# A nanobody interface on a DUF2188 domain-containing protein

The nanobody covers a surface of β-strands and adjoining loops on a DUF2188 domain-containing protein from Caulobacterales, where aliphatic and aromatic side chains lie among charged ones.

Target sequence, possibly one domain of the protein: MDVEKPTAMQIIVAWRDNKWVVLRNTTEVGAYAYRMHAMDMARTLSAEAQADGLECYMLVREQNGRWEEYPCPKP

Starting nanobody (VHH), 117 residues: EVQLVESGGGLVQPGRSLTLSCAASGFTVSTSLSGWYRQAPGKQRELVAAIVEDLIIYADSVKGRFTISRDNAKNSIYLQMNSLRPEDTALYYCAALPDTPGLGTYWGQGTQVTVSS

Predicted complex (target, then binder):
Amino acid sequence: MDVEKPTAMQIIVAWRDNKWVVLRNTTEVGAYAYRMHAMDMARTLSAEAQADGLECYMLVREQNGRWEEYPCPKP
Amino acid sequence: EVQLVESGGGLVQPGRSLTLSCAASGFTVSTSLSGWYRQAPGKQRELVAAIVEDLIIYADSVKGRFTISRDNAKNSIYLQMNSLRPEDTALYYCAALPDTPGLGTYWGQGTQVTVSS
């Protein structure tokens, strides 16, 4: 399927429904029992965004329900 | 039943302003991750602005020109778009990830914004 590259990537890591869900933009790409595994997926997505020269935005919803913005790794 | 309804799009000249509205039903926007996304012809949908609690993010291309806001009493989110440019032309979508267990991400049907001289 022919799609243009996105100009920005939004990565969401959220505790919901007793699991860590990872969304790329608004599409779920994985669900994990442990935060560390969800964060590993988020780092993989961040590396993709940076390799493609995209803006990267990362939001995390912790188990206490609080949302936090995390920096995406930059070259 | 969850529903998001966008309004406020239209045809405007460069440099003008528009306000988009997104009315939500079936969930509470005050506790949801909500935002505006846009899709121009031939391009993928991209983030414009997002809001959750006291956290707001903007795409770099709109910073200083667009403002996202939330009205909890009307269960709505808004996008104030100032200093519009032809490259802002797109179908604008409201989207939300409710804080309600079992619900996923919901999208509106979109409202067209066209900036042309």

All structures and binding outcomes here come from computation, not measurement. Numbering is sequential along each chain and follows no antibody scheme. Each mutant is made from, and compared with, the current lead, meaning the best design so far.

## The CDR3 edge and the patch around target W67

Once T105H is made in CDR3, the predicted interaction with the target is undermined. Binder T105 rests against target T26, whereas the mutant cannot be placed reliably. An imidazole ring may fit this loop less well than a compact threonine.

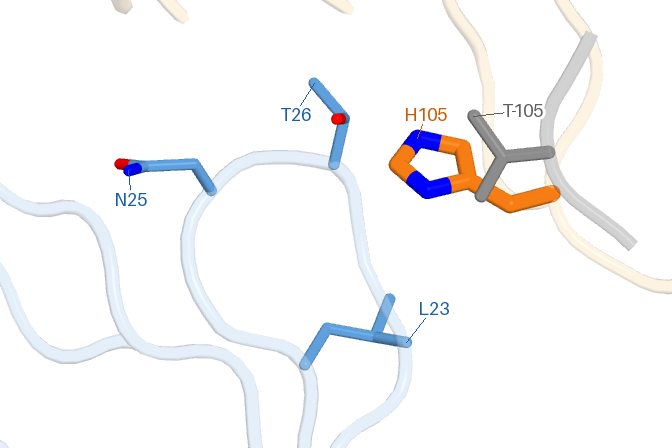
T105H near target L23, N25 and T26, with the old side chain gray, the new one orange and target residues blue. Dashes in these pictures mark polar contacts in a single prediction; the text goes by what most predictions agree on, which may be fewer bonds.

Judged against the current lead, the E53R mutant's predicted hold is far looser. Binder E53, in CDR2, forms a salt bridge with target R66 and lies against target W67. No dependable pose emerges with arginine, plausibly because attraction to R66 becomes repulsion.

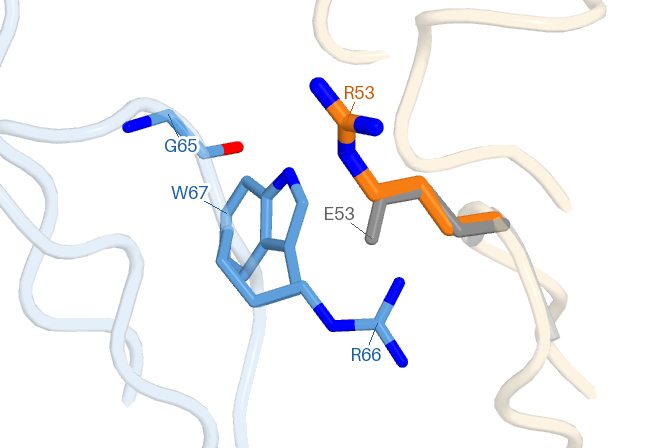
E53R laid onto the earlier pose, beside target G65, R66 and W67.

The E53W mutant looks like a step backward in the prediction. Its binding mode is uncertain, but an indole cannot pair with the charge of target R66, and added nonpolar surface apparently does not compensate.

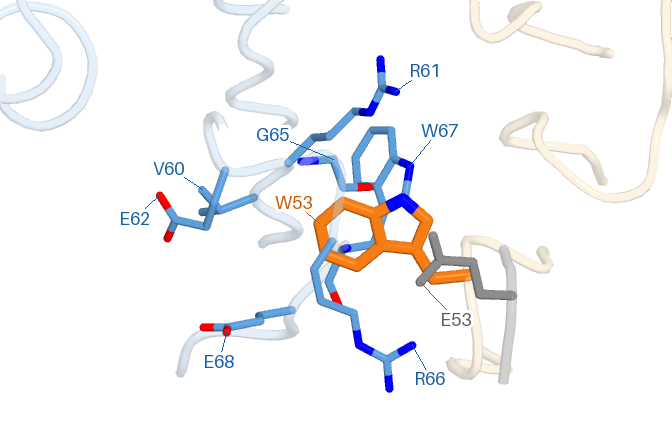
E53W laid onto the earlier pose, with target residues including R61, R66 and W67.

Introduced into CDR1, L33M compromises the predicted affinity. Binder L33 sits against target I12 and W67, while the mutant has no well-defined placement. Both side chains are hydrophobic, so leucine's branched shape may be what matters.

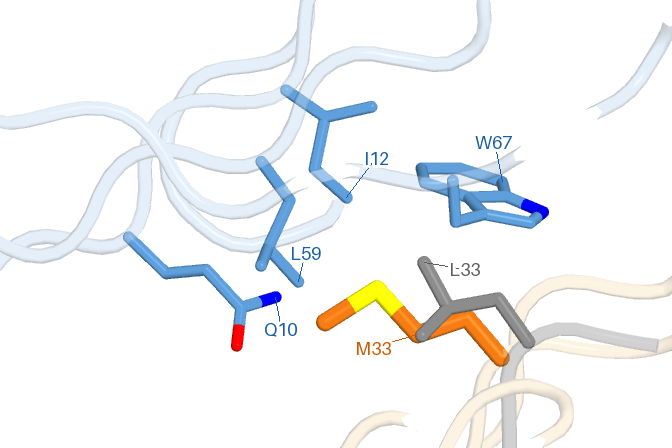
L33M beside target Q10, I12, L59 and W67.

Computationally, the binder carrying V52W binds far less favorably than the current lead. This CDR2 valine contacts target W67. The mutant's position is unresolved, but tryptophan is probably too bulky for the space.

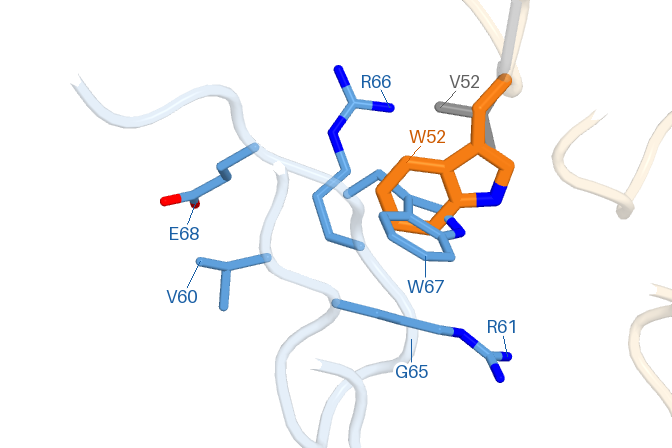
V52W laid onto the earlier pose, with target residues including R61, R66 and W67.

Once V52A is made, the modelled interaction weakens, again without a trustworthy pose. Alanine lacks the methyl branches with which valine presumably reaches target W67. Together, the two mutations suggest that this position needs a closely matched size.

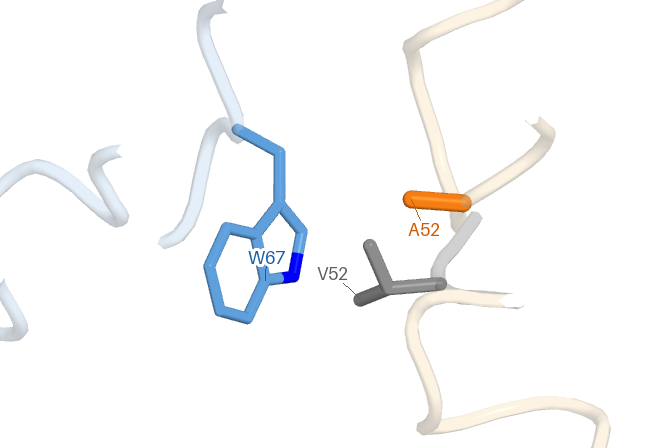
V52A beside target W67.

Judged against the current lead, the L55I mutant's predicted hold is neither firmer nor looser. In CDR2, isoleucine keeps leucine's contacts with target L59, E68 and E69 and adds W67. Binder L33 and V52 also reach target L59, and binder E53 packs against target R66, but binder D60 loses its backbone hydrogen bond to target Y57. These changes may offset one another, and the mutation is not kept.

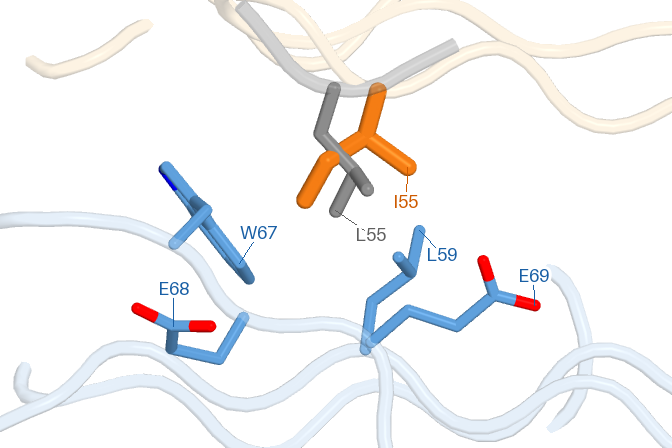
L55I beside target L59, W67, E68 and E69.

The E53M mutant looks like a large step backward in the model, and its pose is unreliable. Methionine is roughly as long as glutamate but cannot form the salt bridge to target R66, which points to the importance of the carboxylate. The starting design remains the current lead.

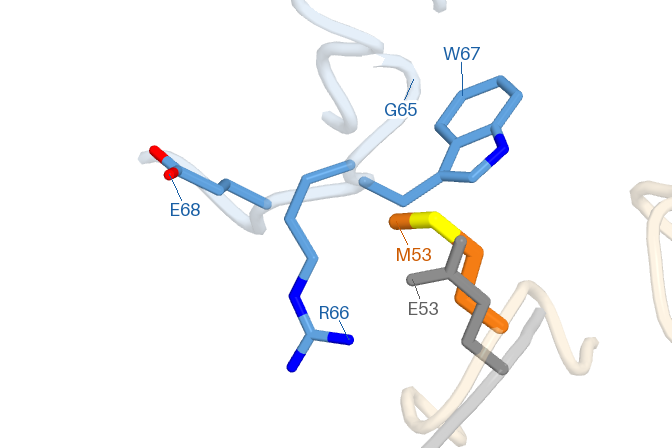
E53M laid onto the earlier pose, beside target G65, R66, W67 and E68.

## CDR2 along the target's strands

Introduced into CDR2, A59T improves the predicted affinity and is carried forward. Alanine only grazes target E55 and Y57, and threonine is similarly peripheral, also brushing target A8. In the binder framework, G42 and Q44 gain main-chain hydrogen bonds with target E4, and E46 meets target P6. Meanwhile, target Y57 loses its packing with binder L47 and its hydrogen bond to the backbone of binder D60. The benefit may therefore be indirect, arising from how the framework settles on the target's N-terminal loop.

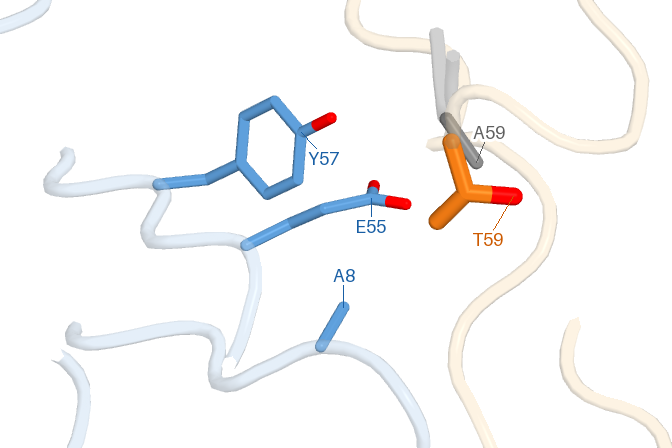
A59T beside target A8, E55 and Y57.

Computationally, the binder carrying L55I on top of A59T binds more favorably and becomes the current lead. In this background, leucine touches target W67 and E68 but no longer L59, and isoleucine restores that hydrophobic contact. This may explain why the same mutation is neutral in the starting design, where leucine already reaches target L59.

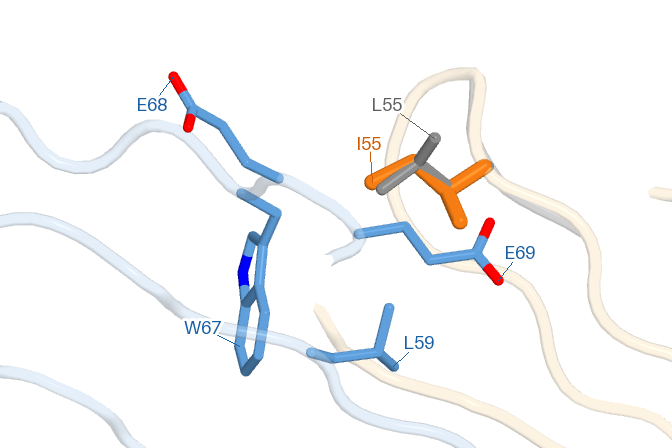
L55I with target L59, W67, E68 and E69.

## CDR3 at the target's arginines and CDR2 at the rim

Once D99L is made in CDR3, the predicted interaction is undermined. Binder D99 forms a salt bridge with target R61, whereas leucine only lies against target R61 and W67. Binder L97 also loses contact with target R16, and binder G102 loses its backbone hydrogen bond to target D17. Nonpolar packing seems a poor substitute for the charge pair.

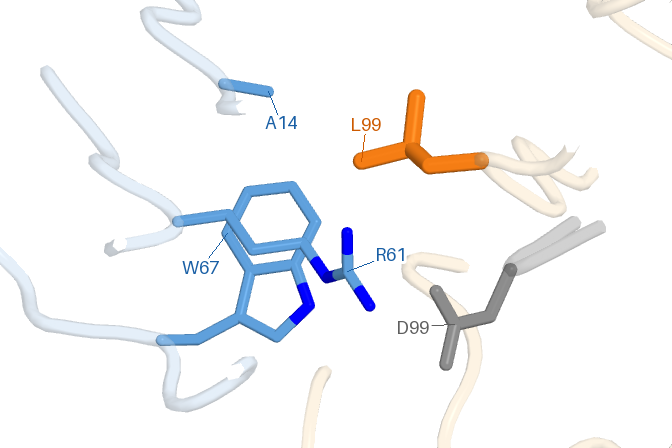
D99L beside target A14, R61 and W67.

Judged against the current lead, the L103F mutant's modelled hold is about the same. Either CDR3 residue hydrogen-bonds to target R16 through its own backbone, which probably explains the tolerance. Leucine is retained.

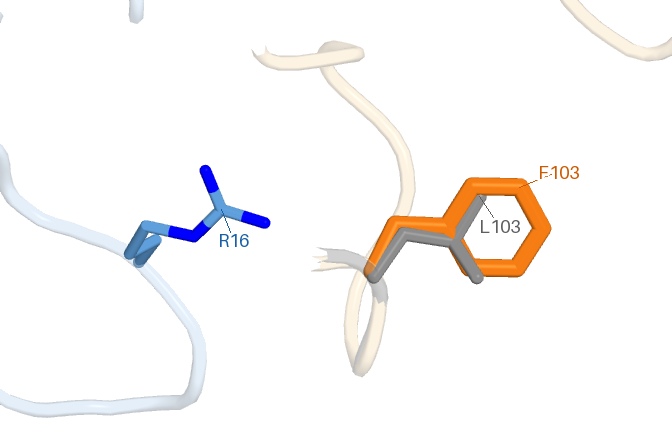
L103F beside target R16.

The Y58F mutant looks like a wash in the prediction and is not kept. Removing the hydroxyl preserves this CDR2 residue's backbone hydrogen bond to target Y57. Binder T105 gains a hydrogen bond to the backbone of target T26, without evident benefit.

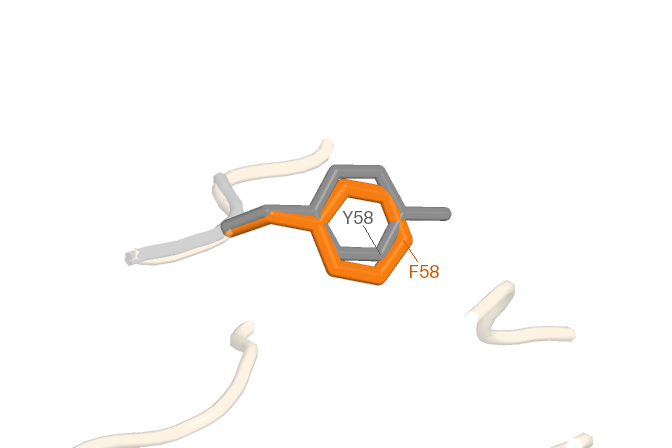
Y58F, with no target residue close enough to be drawn.

Introduced into the binder, D99Q severely compromises the predicted affinity. Glutamine still touches target R61, but the salt bridge is gone. A new contact between binder L97 and target W67 apparently cannot make up for the missing charge.

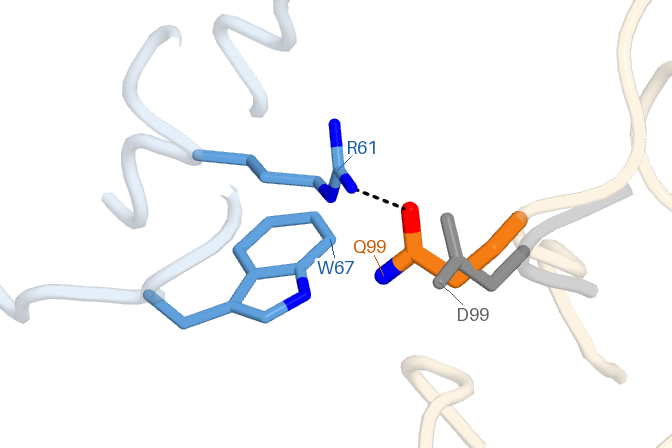
D99Q beside target R61 and W67.

Computationally, the binder carrying Y58L binds more favorably than the current lead and replaces it. The backbone hydrogen bond to target Y57 persists, binder T105 gains a hydrogen bond to the backbone of target T26, and binder Y37 loses its bond to target Q10. Because Y58F gains the same T105 bond without improving, the contacts do not explain this result.

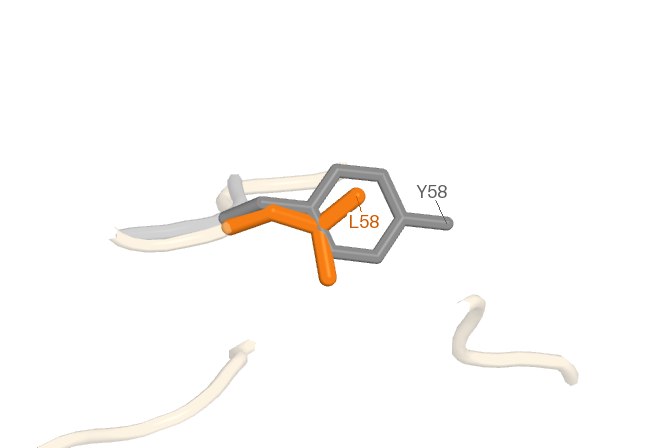
Y58L, with no target residue near enough to appear.

Once D54S is made in CDR2, the predicted interaction is preserved. Binder D54 pairs with target R66 in the starting design, but in this background neither aspartate nor serine makes a lasting target contact, consistent with the neutral outcome. Aspartate stays.

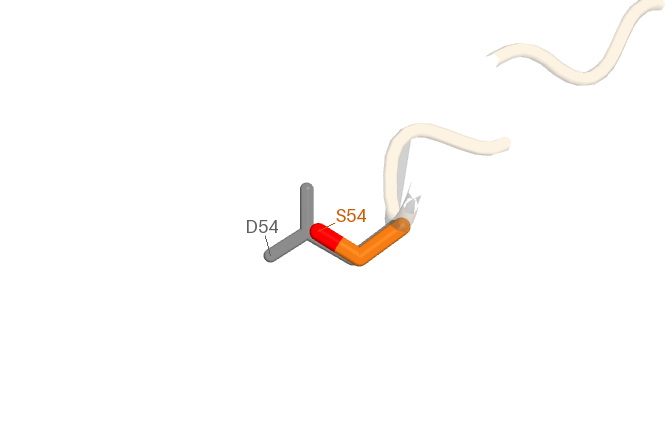
D54S, with no target residue within drawing range.

Judged against the current lead, the D99N mutant's predicted hold is looser. Asparagine touches and hydrogen-bonds to target R61 but forms no salt bridge. Target R16 also loses its packing with binder L97 and its hydrogen bond to the backbone of binder P98. Since even this close mimic of aspartate falls short, negative charge is probably what all three replacements lack.

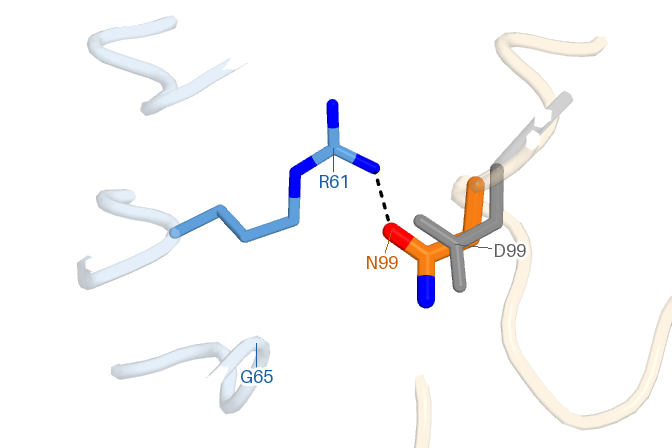
D99N beside target R61 and G65.

Made in the current lead, E53M again looks like a large step backward in the model. Here glutamate lies against target R66 and W67 and hydrogen-bonds to the W67 backbone, while methionine merely grazes W67. The pose shifts, and binder K43, Q44 and E46 lose contacts with target E4, P6 and T7, respectively. The carboxylate thus appears to help orient the whole nanobody, even without a salt bridge.

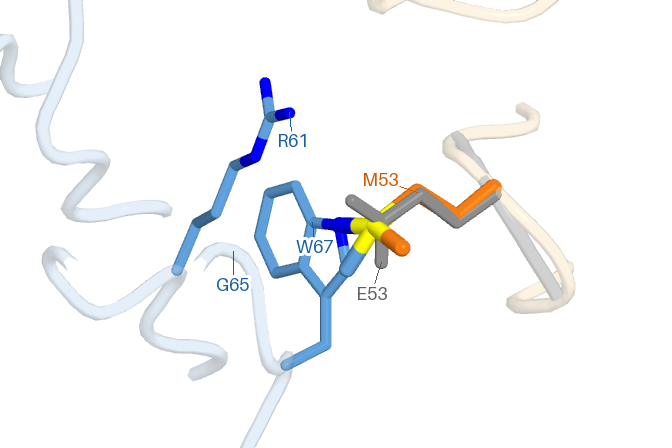
E53M with the old binder laid onto the new pose, beside target R61, G65 and W67.

## The whole interface

The best design carries L55I, Y58L and A59T, and its predicted binding is far better than that of the starting nanobody, with a confidently modelled interface.

Final sequence: EVQLVESGGGLVQPGRSLTLSCAASGFTVSTSLSGWYRQAPGKQRELVAAIVEDIIILTDSVKGRFTISRDNAKNSIYLQMNSLRPEDTALYYCAALPDTPGLGTYWGQGTQVTVSS

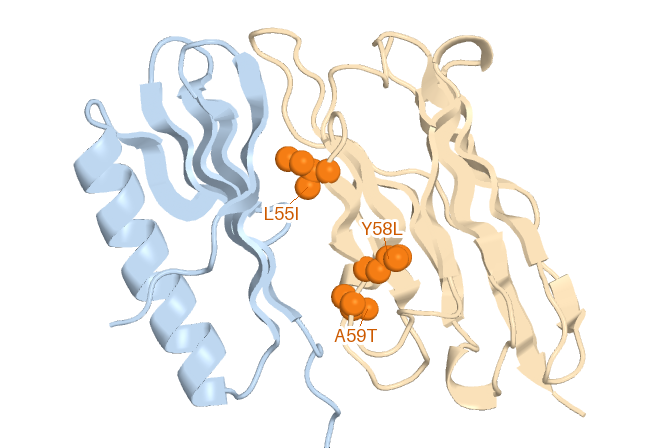
The final complex, with the target pale blue, the binder pale orange and side chains that differ from the start as orange spheres.

The predictions favor branched aliphatic side chains over the target's I12, Y57, L59 and W67 patch, supplied by binder L33, V52, I55 and I57. They also favor carboxylates beside that patch: binder E53 at target R66 and W67, and binder D99 at target R61. The CDR3 backbone bonds to target R16 and D17, while framework residues engage the target's N-terminal loop. Binder L58 and T59 are preferred, perhaps for indirect reasons, and the advantage of I55 appears only with T59 present.

Serine at binder position 54 and phenylalanine at 103 are tolerated without predicted gain. The predictions argue against removing the carboxylate at 53 or 99, making 52 much larger or smaller, and placing methionine at 33 or histidine at 105.